Student: An exposed phenylalanine near the start of this target offers its ring to a binder. The target is kinesin light chain from Bdelloidea: MGNYPKAFSYYGKALEIRQQSLPSNHPDLASSYNNIGFVHNDMGNYPEALSLHEKVLKIRQQSLPSNHRDLAQSYNNIGLVHENMGIYSKARTFYERAIQIAQQSLSSNHPKLQMLRNNLERVKNK

The starting design is a 66-residue minibinder: SILEEIERLLKELVDAALAGDEKAQRETFAALHKAVNDSGDPEIYQAYERFANYFPKFAKELNEQD

How do they meet?

Tutor: Binder helices 1 and 3 gather around that ring, the target's F8, and helix 3 also reaches across to target K112 and M115. Nothing here is measured in a lab: every structure and outcome is a computed prediction.

Student: Binder L18 rests against target R18. With L18Q, is binding tightened or loosened?

Tutor: Tightened, by the look of the prediction, so L18Q is kept. Glutamine touches the same arginine, and a polar side chain probably suits that charged neighbour better.

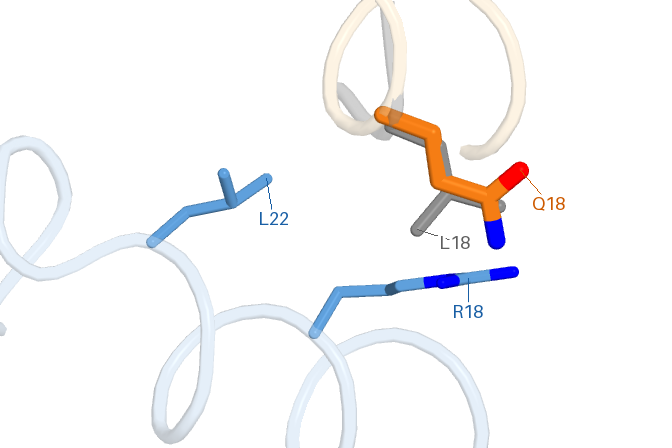
L18Q near target R18 and L22, with the old side chain gray, the new one orange and target residues blue. In every panel, a dashed line is a polar contact in that particular model; only those that persist from model to model count as bonds in the text.

Student: Binder E43 hydrogen-bonds to target N118 and pairs with R122, while N63 in helix 4 hydrogen-bonds to target R69. If E43D and N63D were made, would binding suffer?

Tutor: No, predicted binding actually improves, and both carry forward. D43 keeps N118 but loses R122, and binder Y45 loses its hydrogen bond to R69. D63 gains a salt bridge with R69, despite lying near the target's acidic D70. That bridge may outweigh the losses, though neither mutation can be credited alone.

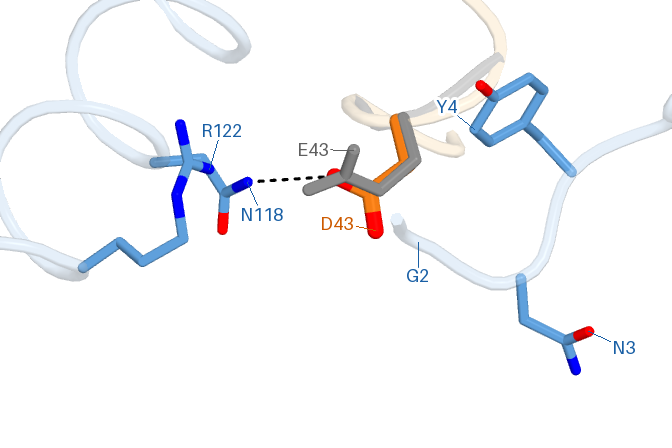
E43D near target Y4, N118 and R122.

Student: Binder Q18 touches target R18, and E49 lies against target Q73 while pairing with K112. Should Q18A with E49D be avoided?

Tutor: Not necessarily; the pair is predicted to be about neutral, and the best design so far stands. A18 still touches the arginine. D49 keeps the salt bridge, hydrogen-bonds to Q73 and meets target M115, so the shorter acid seems able to do a similar job.

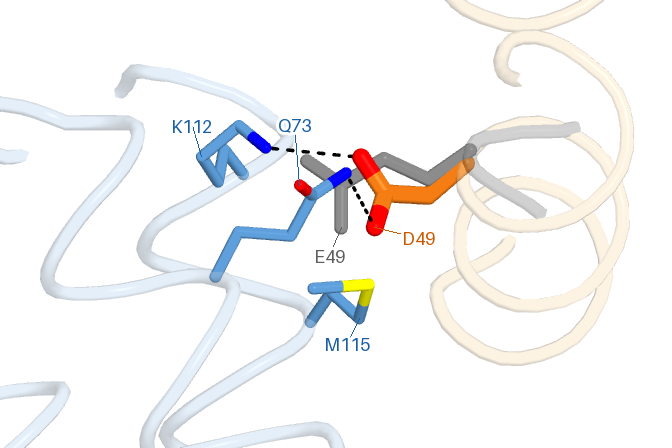
E49D with target Q73, K112 and M115.

Student: In binder helix 3, P42 sits against target M115 and N118, and Y48 against F8. Do P42N and Y48M tighten or loosen binding?

Tutor: They loosen it greatly in the prediction, and the variant cannot be placed reliably. Losing either the rigid proline at the helix start or the ring beside F8 could be responsible.

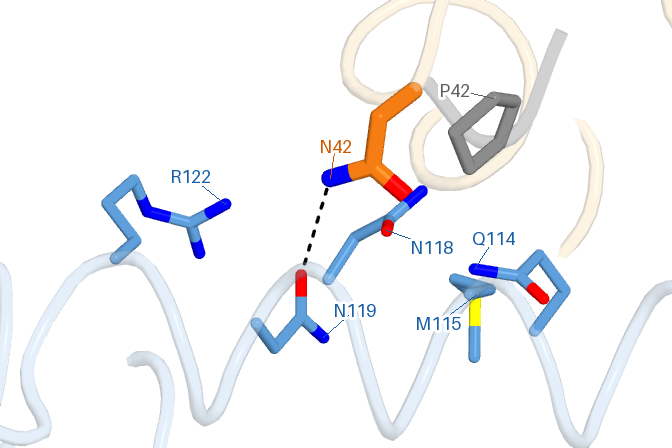
P42N near target Q114, M115 and N118.

Student: Binder F51 nestles among target F8, Y11, G12 and L15. Binder Y54 hydrogen-bonds to the G12 backbone and touches L15, E16 and N35. Would binding suffer with F51Y and Y54F?

Tutor: Yes, severely, according to the model, which finds no dependable arrangement. One mutation brings a hydroxyl into greasy surroundings and the other removes a hydroxyl that has a partner; either might be costly.

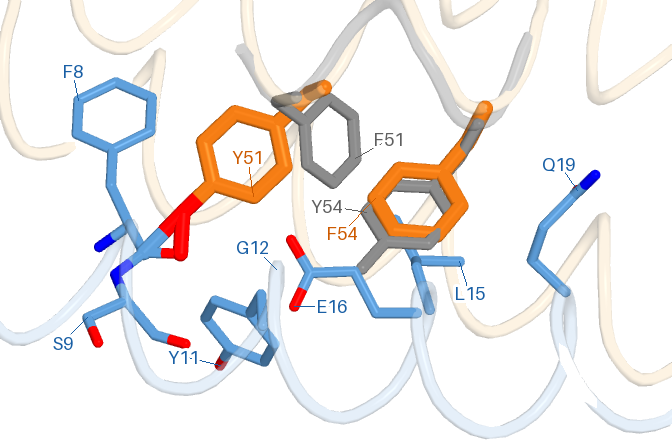
F51Y and Y54F with target F8, Y11, G12 and L15.

Student: Binder L32, in helix 2, touches target F8, while Y45 lies on target P111, K112 and M115. Should L32I with Y45D be avoided?

Tutor: Yes, predicted binding drops sharply, leaving the contacts uncertain. A small, charged aspartate probably cannot cover the surface that tyrosine does, though isoleucine's different branching may matter too.

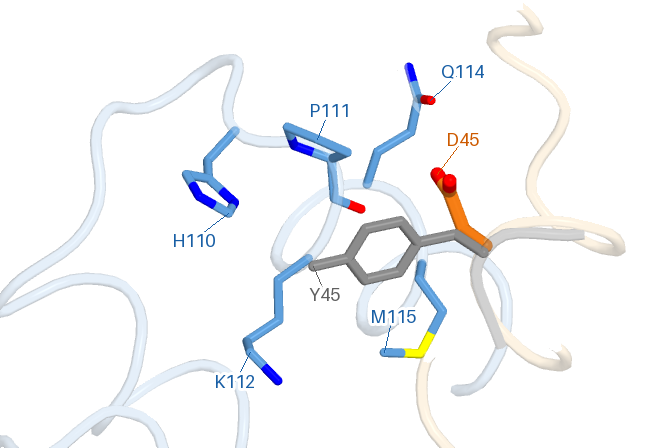
Y45D, laid onto the earlier design's pose, near target P111, K112 and M115.

Student: Binder Q46 hydrogen-bonds to target N76 and N119 and touches L80 and M115, and F51 fills the patch by target F8. With Q46Y and F51I, is binding tighter or looser?

Tutor: Far looser, as modelled, with no trustworthy placement. Tyrosine may be too bulky to reproduce the amide's bonds, and isoleucine may fill the patch less well than a ring.

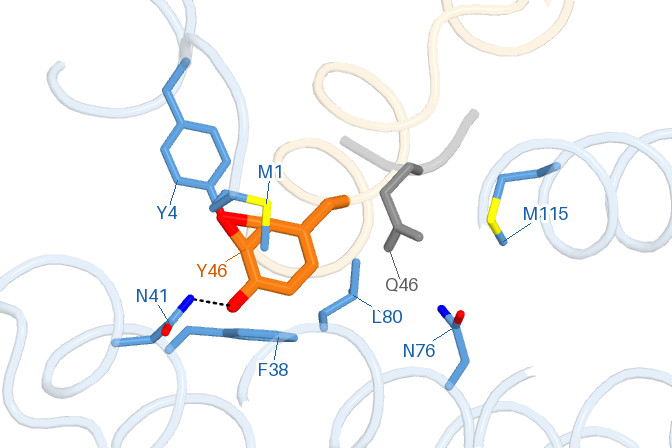
Q46Y near target F38, N76, L80 and M115.

Student: Binder Q18 meets target R18, while N53 only grazes target S31, N34, N35, F38 and Q73. If Q18L and N53D were made, would binding suffer?

Tutor: Yes, it is predicted to suffer badly, even though L18 keeps its contact, D53 touches S31 and hydrogen-bonds to N34, and binder A47 picks up target P5. These contacts don't explain the fall. Undoing the helpful L18Q plausibly contributes, so the aspartate's share is unknown.

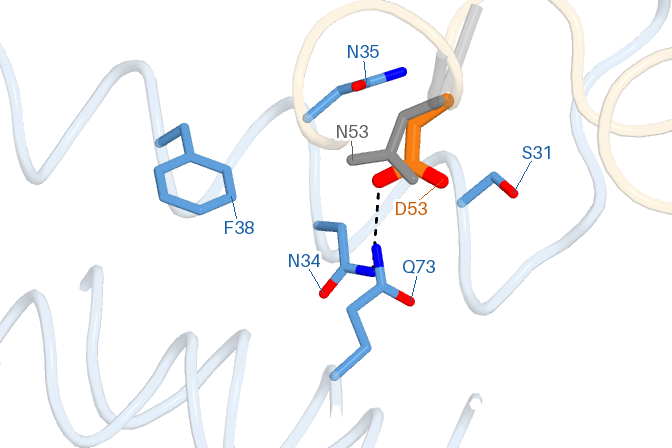
N53D with target S31, N34 and N35.

Student: In binder helix 1, L10 contacts target A7, F8 and Y11. Should L10M be avoided?

Tutor: Yes, computed binding drops. Methionine keeps F8 and Y11 but loses A7, and binder E49 no longer lies against target Q73. Branched leucine seems to fit here better than a slimmer, more flexible chain.

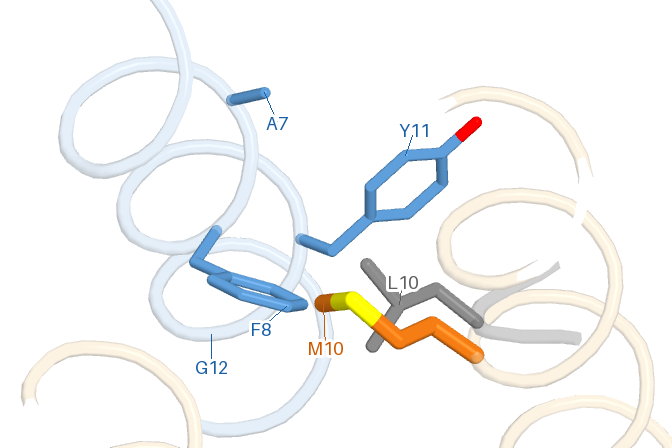
L10M with target A7, F8 and Y11.

Student: Binder Y45 covers target P111, K112 and M115, and E49 pairs with that same lysine. Do Y45R and E49Y tighten or loosen binding?

Tutor: They loosen it a great deal, judging by the prediction, and no clear binding position emerges. Removing an acid while adding a positive charge beside K112 may turn attraction into repulsion.

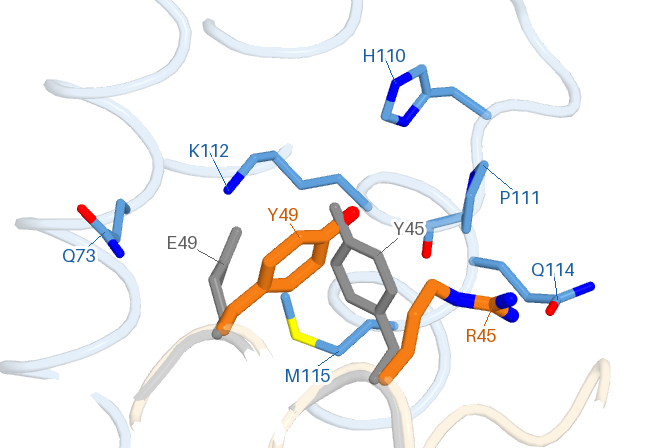
Y45R and E49Y, laid onto the earlier design's pose, near target Q73, P111, K112 and M115.

Student: Binder D43 hydrogen-bonds to target N118, and R50 leans on target F38 while forming a salt bridge with target D42. Would D43L and R50A make binding suffer?

Tutor: Yes, a large loss is expected, and the model cannot settle on a complex. Neither replacement can make the old polar interaction, which is a likely cause, though their effects can't be separated.

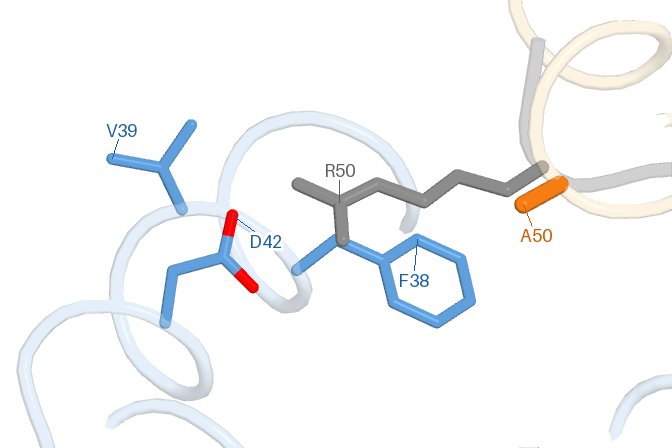
R50A, laid onto the earlier design's pose, near target F38, V39 and D42.

Student: Binder H33 in helix 2 and D41 in the following loop have no consistent contact with the target. Should H33R with D41N be avoided?

Tutor: No, it boosts predicted binding, and this variant becomes the best design so far. N41 just brushes target Y4, and R33 lies near the like-charged target R69, so the contacts don't account for the gain.

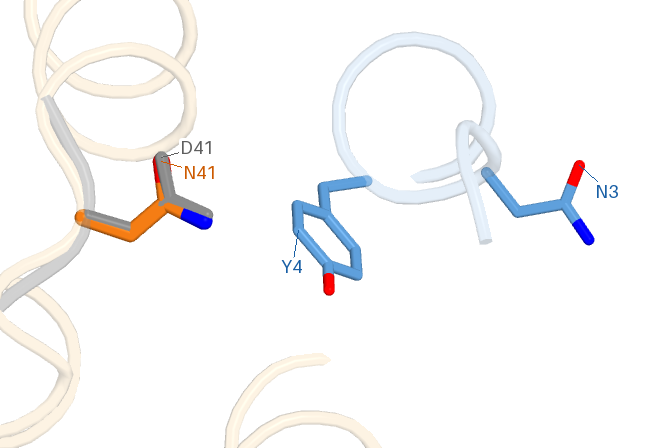
D41N near target N3 and Y4.

Student: Binder P42 touches target M115 and N118, and A47 touches target F8. With P42V and A47G, is binding tightened or loosened?

Tutor: Much loosened, the model suggests. V42 keeps both contacts and adds target Q114, but G47 only skims Y4 and F8. Binder L3 and I44 leave target Y4, and D43 loses its bond to N118, while binder E7, D43 and I44 meet target A7, N3 and P5, respectively. The binder appears to shift, perhaps because glycine loosens helix 3 or valine alters its start.

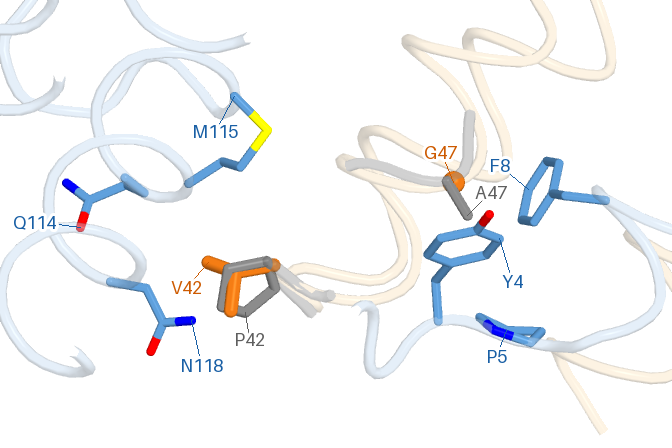
P42V and A47G with target Y4, F8, Q114, M115 and N118.

Student: Binder K11 lies along target Y11, and R50 engages target F38 and D42. If K11A and R50I were made, would binding suffer?

Tutor: Yes, heavily in the prediction, with a placement too uncertain to read. Both variants that replace R50 fare poorly, hinting that its salt bridge matters, but each carries a second mutation.

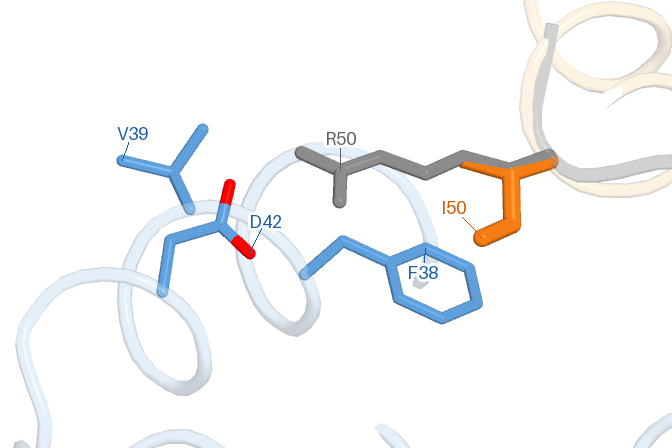
R50I, laid onto the earlier design's pose, near target F38, V39 and D42.

Student: Binder Y54 bonds to the backbone of target G12 and lies against G12, L15, E16, Q19 and N35. Should Y54K be avoided?

Tutor: Yes, modelled binding drops steeply. Lysine retains only N35, and binder F51 loses target Y11. Glycine's lack of a side chain probably leaves a hollow that a broad ring fills and lysine cannot.

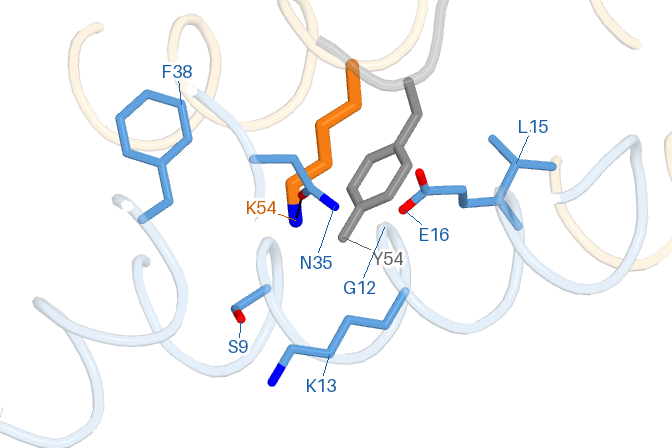
Y54K near target G12, L15, E16 and N35.

Student: Binder Y54 has that backbone bond, and D63 has its salt bridge with target R69. Do Y54F and D63N tighten or loosen binding?

Tutor: They loosen it markedly, going by the prediction. F54 keeps all the ring's packing and N63 still touches R69, but the hydrogen bond and salt bridge are gone. This suggests that at least one of those polar links matters a lot.

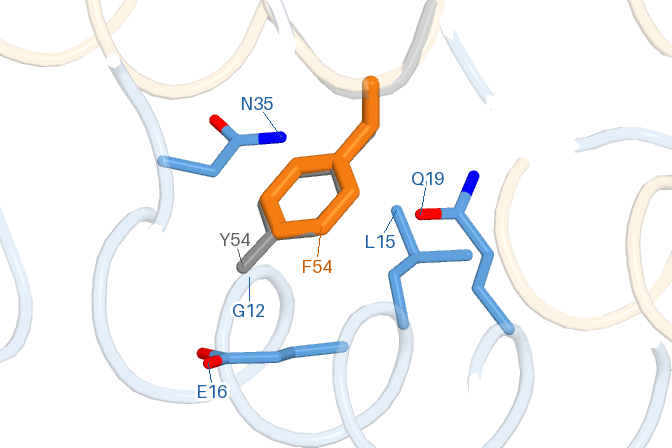
Y54F with target G12, L15, E16, Q19 and N35.

Student: Binder I6 touches target F8, and Y45 rests on target P111, K112 and M115. Would binding suffer with I6W and Y45W?

Tutor: Yes, it is expected to suffer greatly, and no convincing fit is found. Tryptophan may be too large for one or both positions.

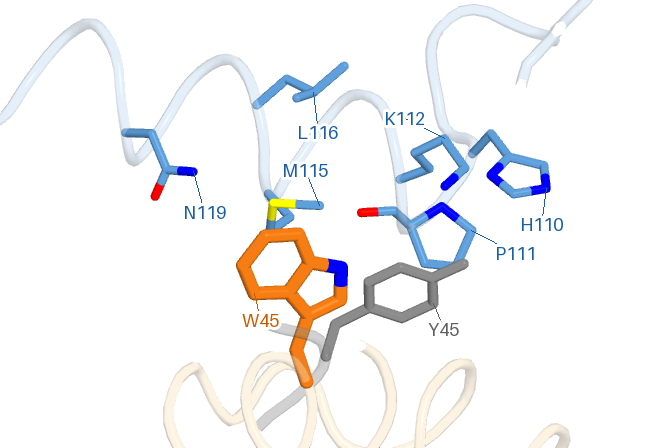
Y45W, laid onto the earlier design's pose, near target P111, K112 and M115.

Student: Binder P42 starts helix 3 against target M115 and N118. Should P42W on its own be avoided?

Tutor: Yes, predicted binding plunges, and the binder's position becomes unclear. Variants with asparagine or valine here also do badly, albeit with other mutations, so proline's compact shape and fixed backbone may both count.

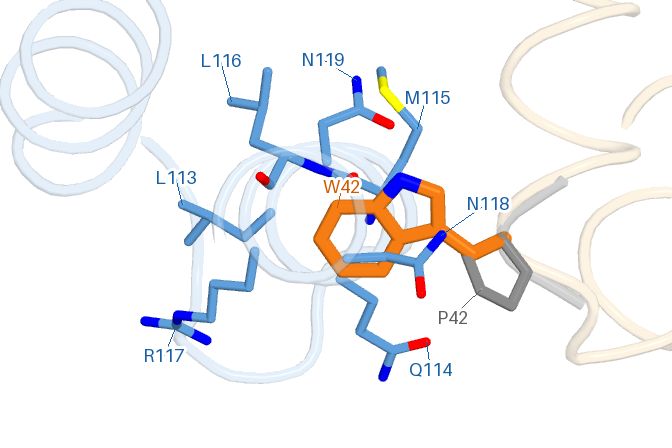
P42W near target Q114, M115 and N118.

Student: Which design is best overall?

Tutor: The one carrying L18Q, H33R, D41N, E43D and N63D: SILEEIERLLKELVDAAQAGDEKAQRETFAALRKAVNDSGNPDIYQAYERFANYFPKFAKELDEQD

It is predicted to bind far better than the start, with a confidently modelled interface. Here binder N53 also hydrogen-bonds to target N35, and binder K60 pairs with target D28.

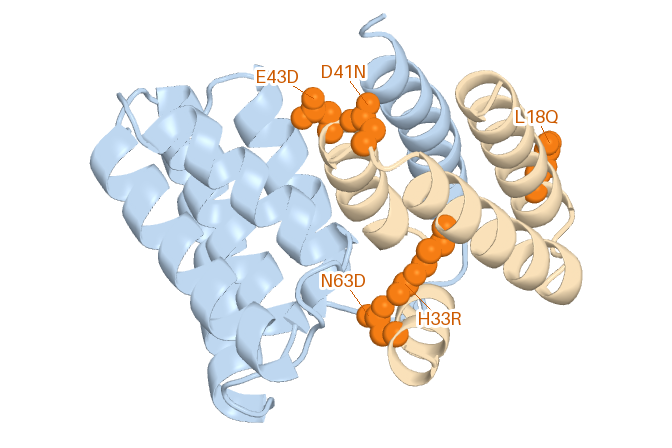
The whole final complex, with the target pale blue, the binder pale orange and side chains that differ from the start as orange spheres.

Student: So what does this target want from a binder?

Tutor: The predictions favor close-fitting hydrophobic side chains over target F8, Y11 and L15, supplied by binder I6, L10, V14, A47, Y48 and F51. Single mutations give the clearest preferences: leucine over methionine at binder position 10, glutamine over leucine at 18, proline over tryptophan at 42, and tyrosine over lysine at 54, where the ring covers target G12 and the hydroxyl reaches its backbone.

Paired mutations suggest, less firmly, keeping binder Y45 on target P111 and M115, and the Q46 amide between target N76 and N119. They also favor complementary charges: binder R50 facing target D42, either acid at 49 facing target K112, and aspartate at 63 facing target R69. H33R and D41N are favored together, for no evident structural reason.

The predictions argue against adding bulk at snug positions, trading the rings of helix 3 for smaller or charged side chains, and removing polar groups without gaining another interaction in return.